# Reading a Nanobody Interface on a HicB-like Antitoxin

## The two sequences

Which proteins are these? The target is a HicB-like antitoxin domain-containing protein from Lactobacillales, and the binder is a nanobody.

Target sequence: MVIYYAVFNFAEDGINVVFPDLDNAATFGENMHEALYMAKDLLAGWLINAEDEKEAFPVPSDHLSIPVAPEDLLIPIEIDLAFYRKKFNSKPIKKTLTIPSYLNDLGNEAKINFSATLTEALKEKLEV

Starting binder sequence: EVQLVESGGGLVQAGGSLRLSCVASGIILDNYYNAWYRQPPGNERDWVATIYDDRAGYADSVKGRFTVSRDNAKNTLYLQMNSLEPEDTATYYCWDFSNRIWGQGTLVTVSS

Structure prediction before any mutation:
């Protein structure tokens, strides 16, 4: 388990997330639930990449050393790196499904990526 | 060689527009994180915009004026900058999360 602080900046239509200790790497979400999910994903990706490149992890700043605007929140982001390493290493598999023909036709016309759409929906439903 | 090369910077009057390009070579831009950062003269590098899949997020200072996009067929990341202000003067860098590489930067100067 590792913890890094992120600055959550609240905009009118979403939340921006910045990690000062990760060279100001940033992500975003439409609401707090998504912002927290994306923050964990970014942190995990950064640390896994650093580990794979045999680089030292950035030293986490404590909450007193990070400047925060009055309207922003400083939020500790904790991740299980072993879990995220398994998640990132998952191979895609083929799954044969049936969907209503009108959705297939509309999806093709809109150039929807069906696999990406299904994956996103499953992640949301499973909260992963 | 693996690199990101930004272009499209220059001198522009306040209220003007510029389109920055970032062409990747030696790697393929995927649907994961790509971003634009900027470094104003004498200051730290600040986040500007991030694209992830087909979604984008922006720093408050540029929201509504800047648009990030990615063309995977051209292996290129773009930043459309409208309604430019003198405070937008900076060296702009593109960034690829998957390979953790930065471009060399392109200078944007906005005159009043």
């Amino acid at each position: 388990m590792v913890i890094y602080y992120a600055v959550f900046n609240f905009a009118e239509d979403g939340i921006n997330v910045v990690f000062p200790d990760l060279d100001n790497a940033a992500t975003f979400g439409e609401n707090m639930h998504e912002a927290l999910y994306m923050a964990k994903d970014l942190l995990a990706g950064w640390l896994i990449n650093a580990e794979d490149e045999k680089e030292a992890f950035p030293v986490p700043s404590d909450h007193l050393s990070i400047p925060v605007a009055p309207e922003d929140l400083l939020i500790p982001i904790e991740i299980d790196l072993a879990f995220y390493r398994k998640k990132f290493n998952s191979k895609p598999i083929k799954k044969t499904l049936t969907i209503p023909s009108y959705l297939n036709d509309l999806g093709n016309e809109a150039k929807i990526n069906f696999s990406a759409t299904l994956t996103e929906a499953l992640k949301e439903k499973l909260e992963v | 060689e693996v690199q990101l090369v930004e272009s499209g910077g220059g001198l522009v009057q306040a209220g003007g527009s510029l389109r920055l390009s970032c062409v990747a070579s030696g790697i393929i831009l995927d649907n994961y994180y790509n971003a634009w950062y900027r470094q104003p003269p004498g200051n730290e590098r600040d986040w500007v915009a991030t694209i992830y899949d087909d979604r984008a997020g922006y720093a408050d200072s540029v929201k509504g004026r800047f648009t990030v996009s990615r063309d995977n067929a051209k292996n290129t990341l773009y930043l459309q900058m409208n309604s430019l202000e003198p405070e937008d003067t900076a060296t702009y860098y593109c960034w690829d999360f998957s390979n953790r590489i930065w471009g060399q930067g392109t200078l944007v100067t906005v005159s009043s």

Residues are numbered sequentially along each chain, so binder numbers may differ from standard antibody schemes.

## The site

Where does the starting binder sit? In the model it spans a target strand (Asn24 to Phe28), a helix running from Glu34 past Trp46 to Glu53, and nearby loops. Binder Tyr32 and Tyr33 (CDR1) face the strand and helix. CDR2 lies near Phe28, Glu34 and Met38, while CDR3 covers the helix around Trp46. Three binder arginine or lysine side chains form salt bridges: Arg55 with Glu34, Lys63 with Asp13, and Arg100 with Glu55.

How are the effects known? Structures and outcomes alike are computed, not measured: each comes from a predicted complex judged at its interface. Each trial starts from the best design so far, and its mutations are carried forward only if the prediction improves.

## The CDR1 tyrosines and the loops beside them

Trial 1. Does Tyr32→Lys + Tyr33→Gly + Gly57→Glu + Arg100→Phe compromise predicted binding relative to the starting design?

Prediction: Yes, it compromises it severely, and the start remains the best design so far. Tyr32 hydrogen-bonds target Asp41, Tyr33 contacts Thr27 and Leu42, and Arg100 reaches Trp46, Asn49, Ala50 and Glu55. None of the replacements is placed reliably. One likely factor is that Phe100 has no charge to pair with Glu55.

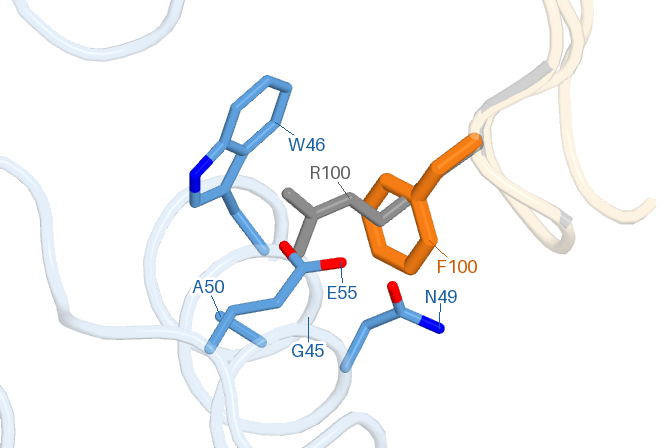
Arg100→Phe laid onto the earlier design's pose, near target Trp46, Asn49 and Glu55; old side chain gray, new one orange, target blue. The close-ups each come from a single predicted structure, whose polar contacts are dashed; the description keeps to bonds found in a majority of the models.

Trial 2. Does Tyr32→Ile + Tyr33→Phe render the binder less effective at binding the target?

Prediction: Yes, far less effective, so both tyrosines stay. They hydrogen-bond target Asp41 and Thr27 respectively, and Tyr33 also packs against Thr27 and Leu42. The new side chains have no dependable position. Neither has a hydroxyl, so losing those polar contacts may contribute.

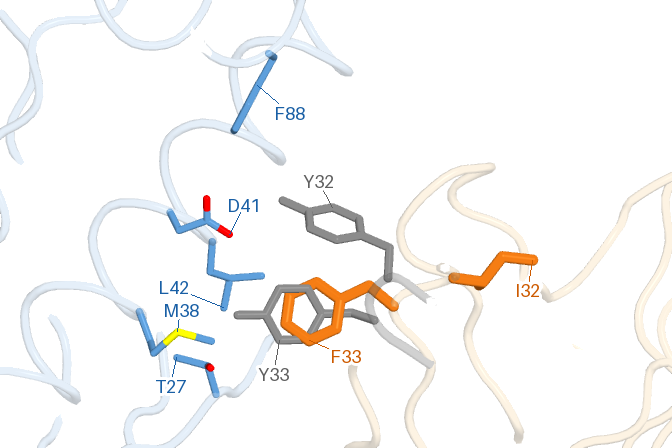
Tyr33→Phe and Tyr32→Ile laid onto the earlier design's pose, near target Thr27, Asp41 and Leu42.

Trial 3. Statement: Tyr52→Ile + Gly57→Phe + Ala59→Arg + Phe97→His would impair recognition of the target. True?

Prediction: True, recognition would be greatly impaired, and the best design so far is unchanged. Tyr52 packs against target Met38, and Phe97 against Leu42, Gly45 and Trp46. Gly57 only grazes Phe28, and Ala59 has no steady contact. The new contacts can't be read with confidence. His97 is more polar than Phe97, which may suit that largely nonpolar patch poorly.

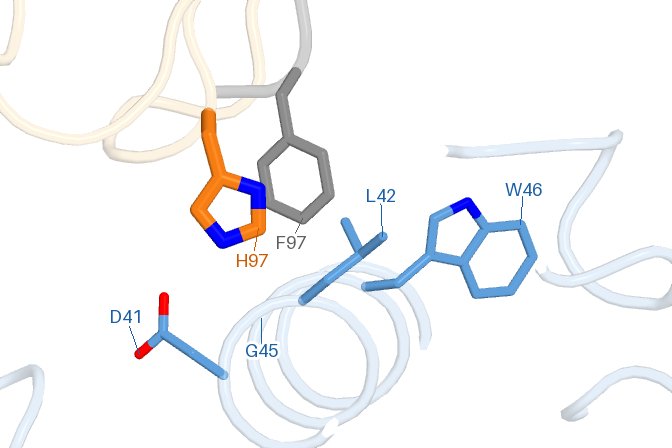
Phe97→His near target Asp41, Leu42, Gly45 and Trp46.

Trial 4. Does Tyr32→Phe + Tyr58→Phe + Ala59→Tyr + Phe97→Trp compromise predicted binding relative to the best design so far?

Prediction: Yes, by a wide margin, and none of the four is kept. Besides the Tyr32 and Phe97 contacts already described, Tyr58 uses its backbone to hydrogen-bond target Asn16. The model gives no trustworthy placement for the replacements. Trp97 is bulkier than Phe97 and may be hard to accommodate against the helix.

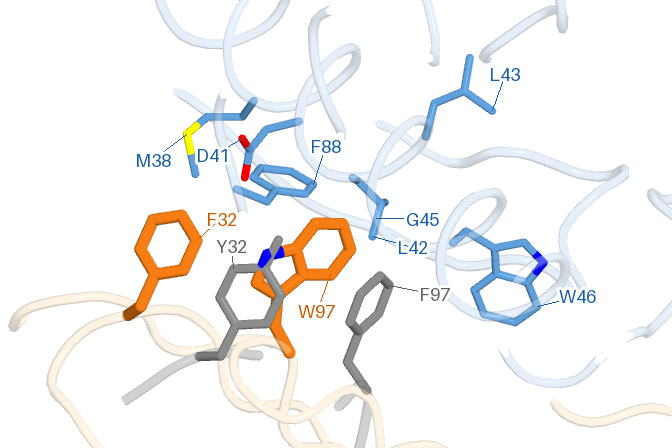
Phe97→Trp and Tyr32→Phe near target Asp41, Leu42, Gly45 and Trp46.

Trial 5. Does Tyr32→Val + Arg55→Met + Ala56→Phe + Arg100→Tyr render the binder less effective at binding the target?

Prediction: Yes, much less effective, so the starting design still leads. Arg55 pairs with target Glu34 and packs against Phe28; Arg100 pairs with Glu55. Ala56 makes only slight contact with Phe28. The replacements' contacts are uncertain, but Met55 and Tyr100 both lack a positive charge, a plausible cost beside two glutamates.

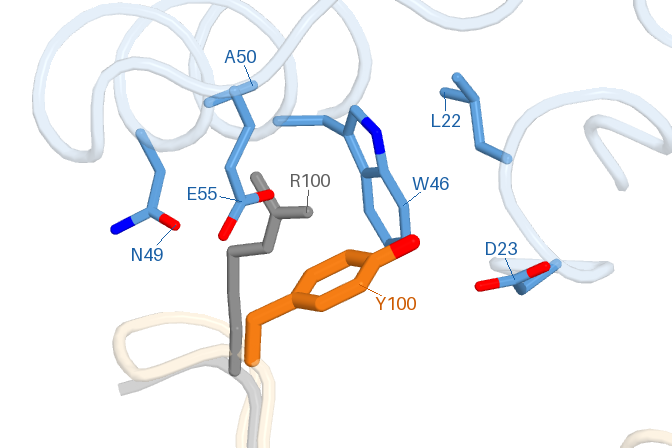
Arg100→Tyr laid onto the earlier design's pose, near target Trp46, Asn49, Ala50 and Glu55.

## Thr50 in CDR2 and Arg100 in CDR3

Trial 6. Statement: Thr50→Val + Tyr52→Phe + Tyr58→Phe + Arg100→Tyr would impair recognition of the target. True?

Prediction: True, recognition would be plainly impaired, and the mutations are dropped. The Thr50 side chain hydrogen-bonds the backbone of target Ala26 and packs against Phe28. No replacement settles reliably in the model. Val50 is similar in size to threonine but has no hydroxyl for that hydrogen bond, which may matter.

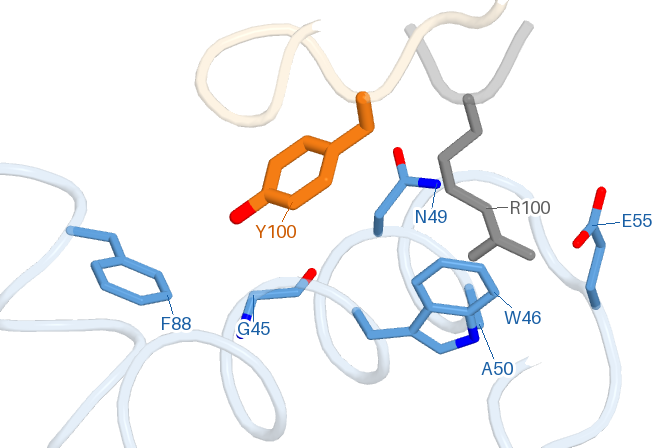
Arg100→Tyr near target Trp46, Asn49, Ala50 and Glu55.

Trial 7. Does Thr50→Ile + Arg100→Leu compromise predicted binding relative to the best design so far?

Prediction: Yes, it compromises it heavily, and Thr50 and Arg100 remain. Their contacts are the hydrogen bond to target Ala26 and the salt bridge with Glu55, each with packing around it. The new side chains have no clear predicted positions. Both are nonpolar, so neither can replace those polar links, a probable part of the loss.

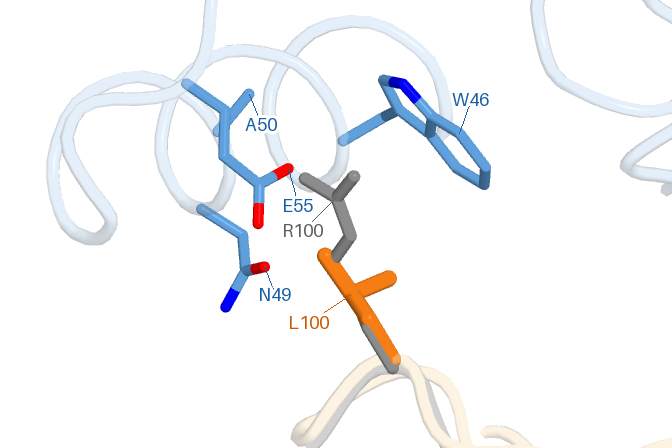
Arg100→Leu laid onto the earlier design's pose, near target Trp46, Asn49, Ala50 and Glu55.

Trial 8. Does Thr50→Met + Ala56→Ile + Tyr58→Asn + Arg100→Ile render the binder less effective at binding the target?

Prediction: Yes, far less effective, leaving the start as the best design so far. The affected contacts are again those to target Ala26, Phe28, Asn16, Trp46 and Glu55, and their replacements are unresolved. Ile100 is uncharged, so losing attraction to Glu55 may play a part; the four mutations can't be separated.

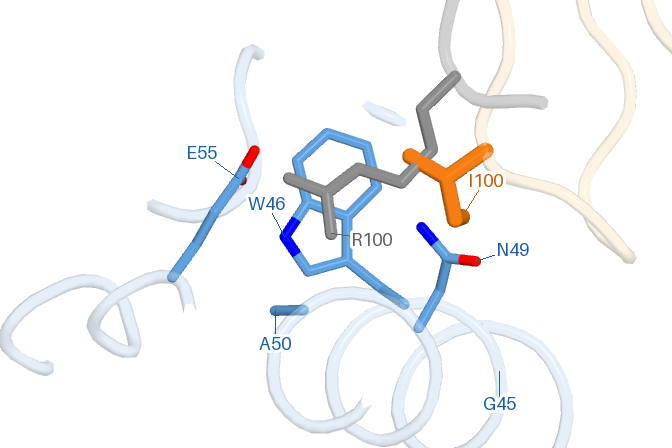
Arg100→Ile near target Trp46, Asn49, Ala50 and Glu55.

## The CDR3 tip over the helix

Trial 9. Statement: Trp95→Met + Phe97→Met would impair recognition of the target. True?

Prediction: Not true; recognition would improve clearly, and both methionines are carried forward. Met95 still packs against target Trp46. Met97 keeps Leu42 and Trp46, gives up Gly45 and gains Ala25. Tyr32 loses its hydrogen bond to Asp41. Slimmer, flexible methionine may fit this nonpolar surface well, though the pair isn't tested separately here.

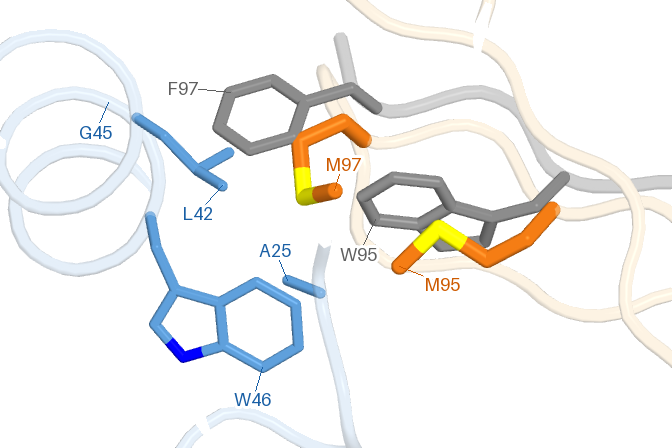
Phe97→Met and Trp95→Met near target Ala25, Leu42, Gly45 and Trp46.

Trial 10. Does Gly57→Glu + Ser98→Gly compromise predicted binding relative to the best design so far?

Prediction: Yes, strongly, so the design with the two methionines stays in front. Gly57 lightly touches target Phe28, while the backbone of Ser98 hydrogen-bonds Asn49. Neither new contact is predicted with confidence. Glu57 puts a negative charge near aromatic Phe28, which may be unfavorable.

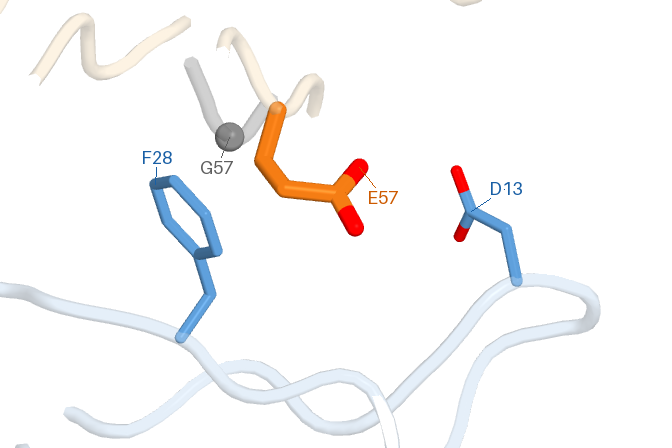
Gly57→Glu near target Asp13 and Phe28.

Trial 11. Does Tyr33→Phe + Tyr52→Arg + Ala56→Thr + Met95→Trp render the binder less effective at binding the target?

Prediction: Yes, much less effective, and Met95 stays for now. In the best design so far, Tyr33 hydrogen-bonds target Thr27 and Asp41 and packs against Thr27, Met38 and Leu42. Tyr52 packs against Met38, and Met95 against Trp46. The new arrangement is unclear. Phe33 can't make the tyrosine's hydrogen bonds, a possible contributor.

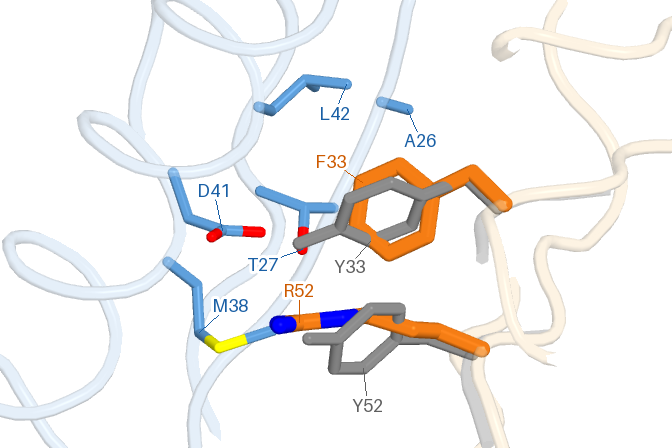
Tyr33→Phe and Tyr52→Arg laid onto the earlier design's pose, near target Thr27, Met38, Asp41 and Leu42.

Trial 12. Statement: Tyr52→Ile + Met95→Trp + Ser98→Val + Asn99→Arg would impair recognition of the target. True?

Prediction: Not true; recognition would clearly improve, and all four mutations are carried forward alongside Met97. Ile52 packs against target Phe28 as well as Met38. Trp95 reaches Asp23, Ala25 and Trp46. Val98 packs against Gly45 and Asn49, replacing a backbone hydrogen bond to Asn49, while Arg99 still only grazes Asn49. Tyr37 gains a hydrogen bond to the backbone of Ala26; Tyr33 loses the one to Thr27, and Tyr58 its backbone bond to Asn16. The added nonpolar contact may outweigh those losses.

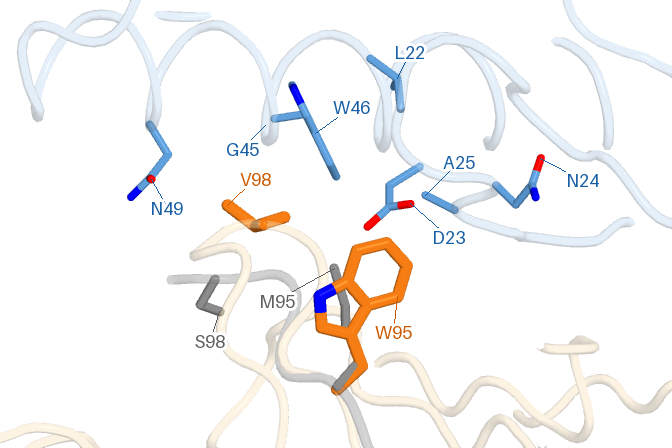
Met95→Trp and Ser98→Val near target Asp23, Ala25, Gly45, Trp46 and Asn49.

## All three loops around strand and helix

Trial 13. Does Thr50→Glu + Tyr58→Pro compromise predicted binding relative to the best design so far?

Prediction: Yes, severely, so neither is kept. Thr50 holds the backbone of target Ala26 and packs against Phe28, whereas Tyr58 now barely meets Asn16. The replacements have no reliable placement. Glu50 is larger than threonine and negatively charged, which may not suit this spot.

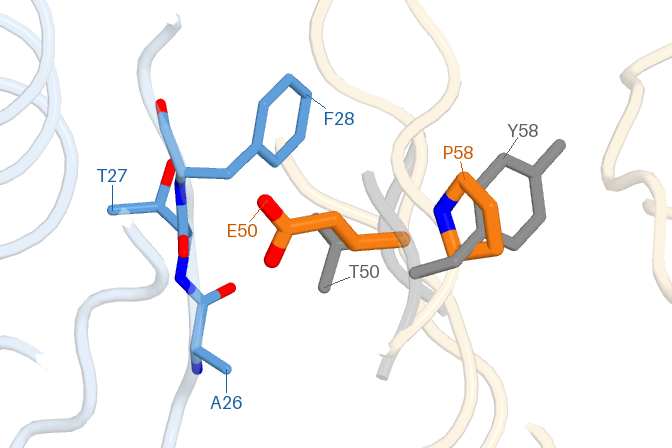
Thr50→Glu and Tyr58→Pro laid onto the earlier design's pose, near target Ala26, Thr27 and Phe28.

Trial 14. Does Tyr33→Phe + Ile52→Arg + Val98→Ser + Arg99→Asn render the binder less effective at binding the target?

Prediction: Yes, far less effective, despite several visible contacts. Phe33 still packs against target Met38, Asp41 and Leu42, and adds Thr27, but loses its hydrogen bond to Asp41. Arg52 gains a salt bridge with Asp41 yet loses Phe28. Ser98 trades packing for a backbone hydrogen bond to Asn49. Tyr32 gains contacts with Asp41 and Gly45, while Trp95 loses Asp23 and Met97 loses Ala25 and Ala26. Reduced nonpolar packing may contribute, but the contacts don't fully explain so large a drop.

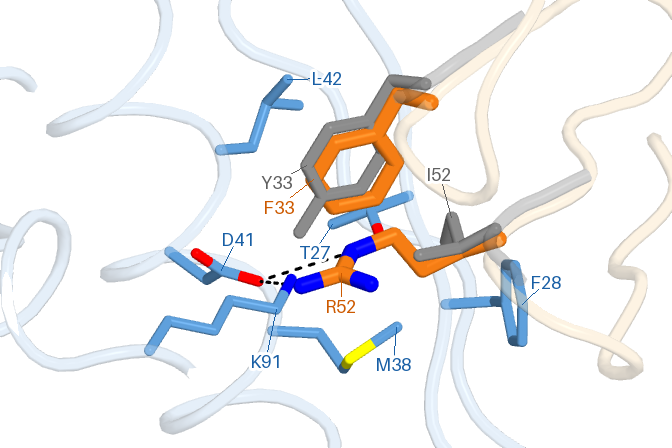
Tyr33→Phe and Ile52→Arg near target Phe28, Met38, Asp41 and Leu42.

Trial 15. Statement: Tyr58→Phe + Val98→Ile would impair recognition of the target. True?

Prediction: Not true; recognition stays about steady, and with no gain the best design so far is retained. Phe58 touches target Asn16 as lightly as Tyr58 did, and Ile98 keeps the packing against Gly45 and Asn49. Tyr33 loses its packing against Asp41. Valine and isoleucine are both nonpolar and branched, which may explain the similar result.

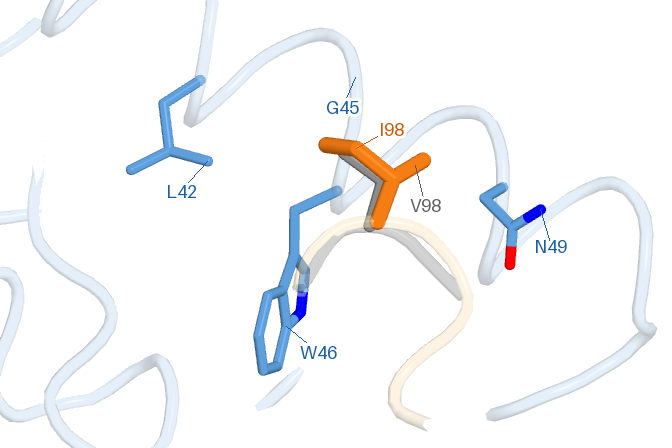
Val98→Ile near target Leu42, Gly45, Trp46 and Asn49.

Trial 16. Does Tyr33→Ala + Met97→Leu + Val98→Ser + Arg99→Asn compromise predicted binding relative to the best design so far?

Prediction: Yes, very markedly, and all four are rejected. Tyr33 packs against target Met38, Asp41 and Leu42 and hydrogen-bonds Asp41; Met97 packs against Ala25, Ala26 and Leu42. The model doesn't settle the new contacts. Ala33 is too small to replace the tyrosine's broad contact, a likely share of the loss.

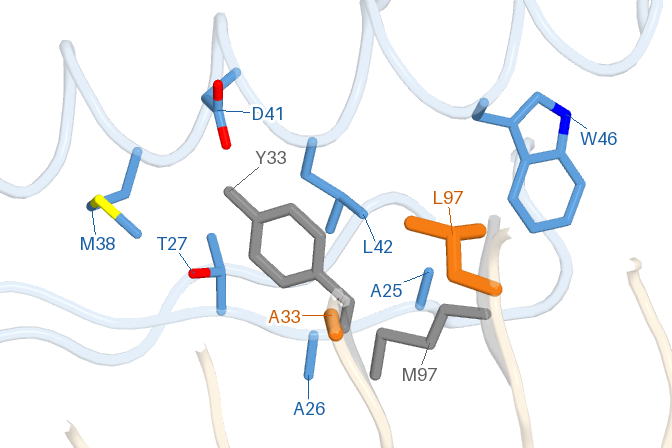
Met97→Leu and Tyr33→Ala laid onto the earlier design's pose, near target Ala25, Met38, Asp41 and Leu42.

Trial 17. Does Tyr33→Trp + Gly57→Ser + Val98→Ser + Arg99→Met render the binder less effective at binding the target?

Prediction: Yes, much less effective, so Tyr33 and Val98 remain. The contacts at stake are Tyr33 with target Met38, Asp41 and Leu42, and Val98 with Gly45 and Asn49. Their successors are uncertain. Trp33 is aromatic but larger than tyrosine, so crowding is possible.

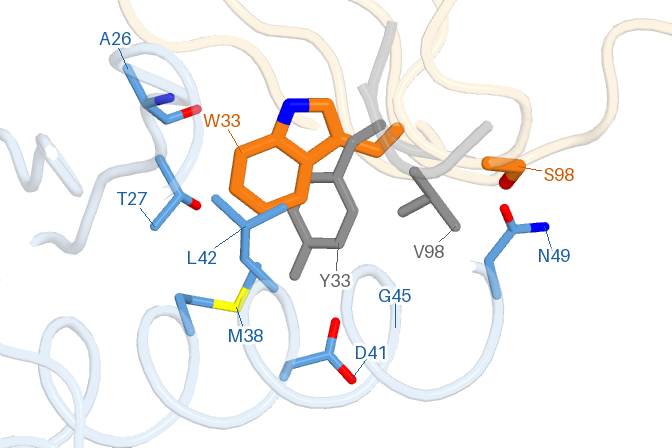
Tyr33→Trp and Val98→Ser laid onto the earlier design's pose, near target Met38, Asp41, Gly45 and Asn49.

Trial 18. Statement: Ala56→Met + Gly57→Phe + Trp95→Phe + Val98→Asn would impair recognition of the target. True?

Prediction: True, recognition would be greatly impaired, and the mutations are discarded. Trp95 packs against target Asp23, Ala25 and Trp46, and Val98 against Gly45 and Asn49; Ala56 and Gly57 only brush Phe28. No replacement has a dependable pose. Asn98 is polar where valine offers nonpolar packing, one possible cause among four changes.

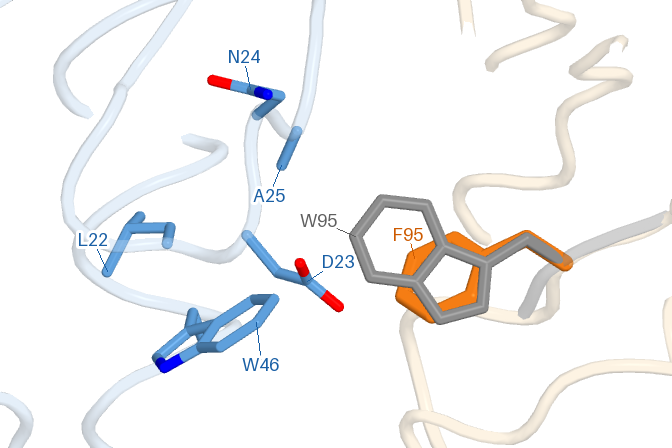
Trp95→Phe laid onto the earlier design's pose, near target Asp23, Ala25 and Trp46.

## The complete interface

Which design finishes as the overall best? It is the one from trial 12, predicted to be far better than the start. It differs by Tyr52→Ile + Phe97→Met + Ser98→Val + Asn99→Arg; position 95 is tryptophan again.

Final binder sequence: EVQLVESGGGLVQAGGSLRLSCVASGIILDNYYNAWYRQPPGNERDWVATIIDDRAGYADSVKGRFTVSRDNAKNTLYLQMNSLEPEDTATYYCWDMVRRIWGQGTLVTVSS

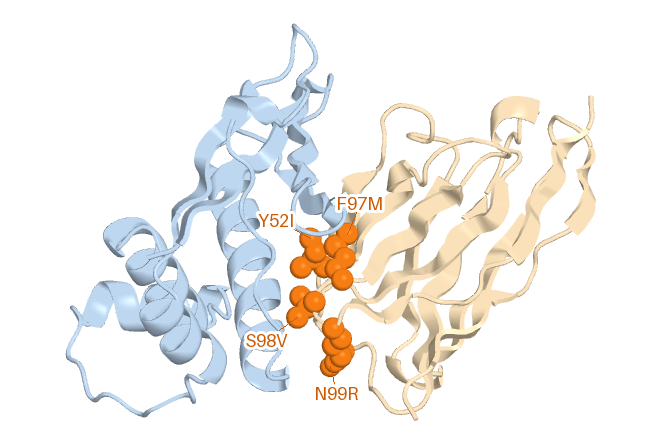
The whole final complex, target pale blue and binder pale orange, with side chains that differ from the start as orange spheres.

## What this target wants from a binder

Which positions carry the interface? The predictions favor Tyr33 against target Met38, Asp41 and Leu42: Phe, Gly, Ala and Trp all appear only in losing trials, though always with other mutations. They also favor a small, hydrogen-bonding Thr50 at Ala26 and Phe28; Val, Ile, Met and Glu all fall short in combination.

Where does charge help? Arg100 faces Glu55, and every uncharged replacement tried there loses in company. Arg55 beside Glu34 points the same way on thinner evidence, from one trial. Lys63 pairs with Asp13 but is never varied.

Where does nonpolar surface help? Position 98 favors Val or Ile over Gly, Ser or Asn near Gly45 and Asn49. Met97 suits the patch around Ala25, Ala26 and Leu42, while His, Trp and Leu appear in losing sets. Position 95 accepts Met or Trp in improving designs. Ile52 works within the best design, but also appears in a losing set, so it isn't sufficient alone.

What is best avoided? The predictions disfavor giving up the charge at Arg100, and they offer no support for enlarging Ala56 or Gly57 near Phe28. Because most mutations arrive together, these are leanings, not isolated effects, and whether any design really binds remains unknown.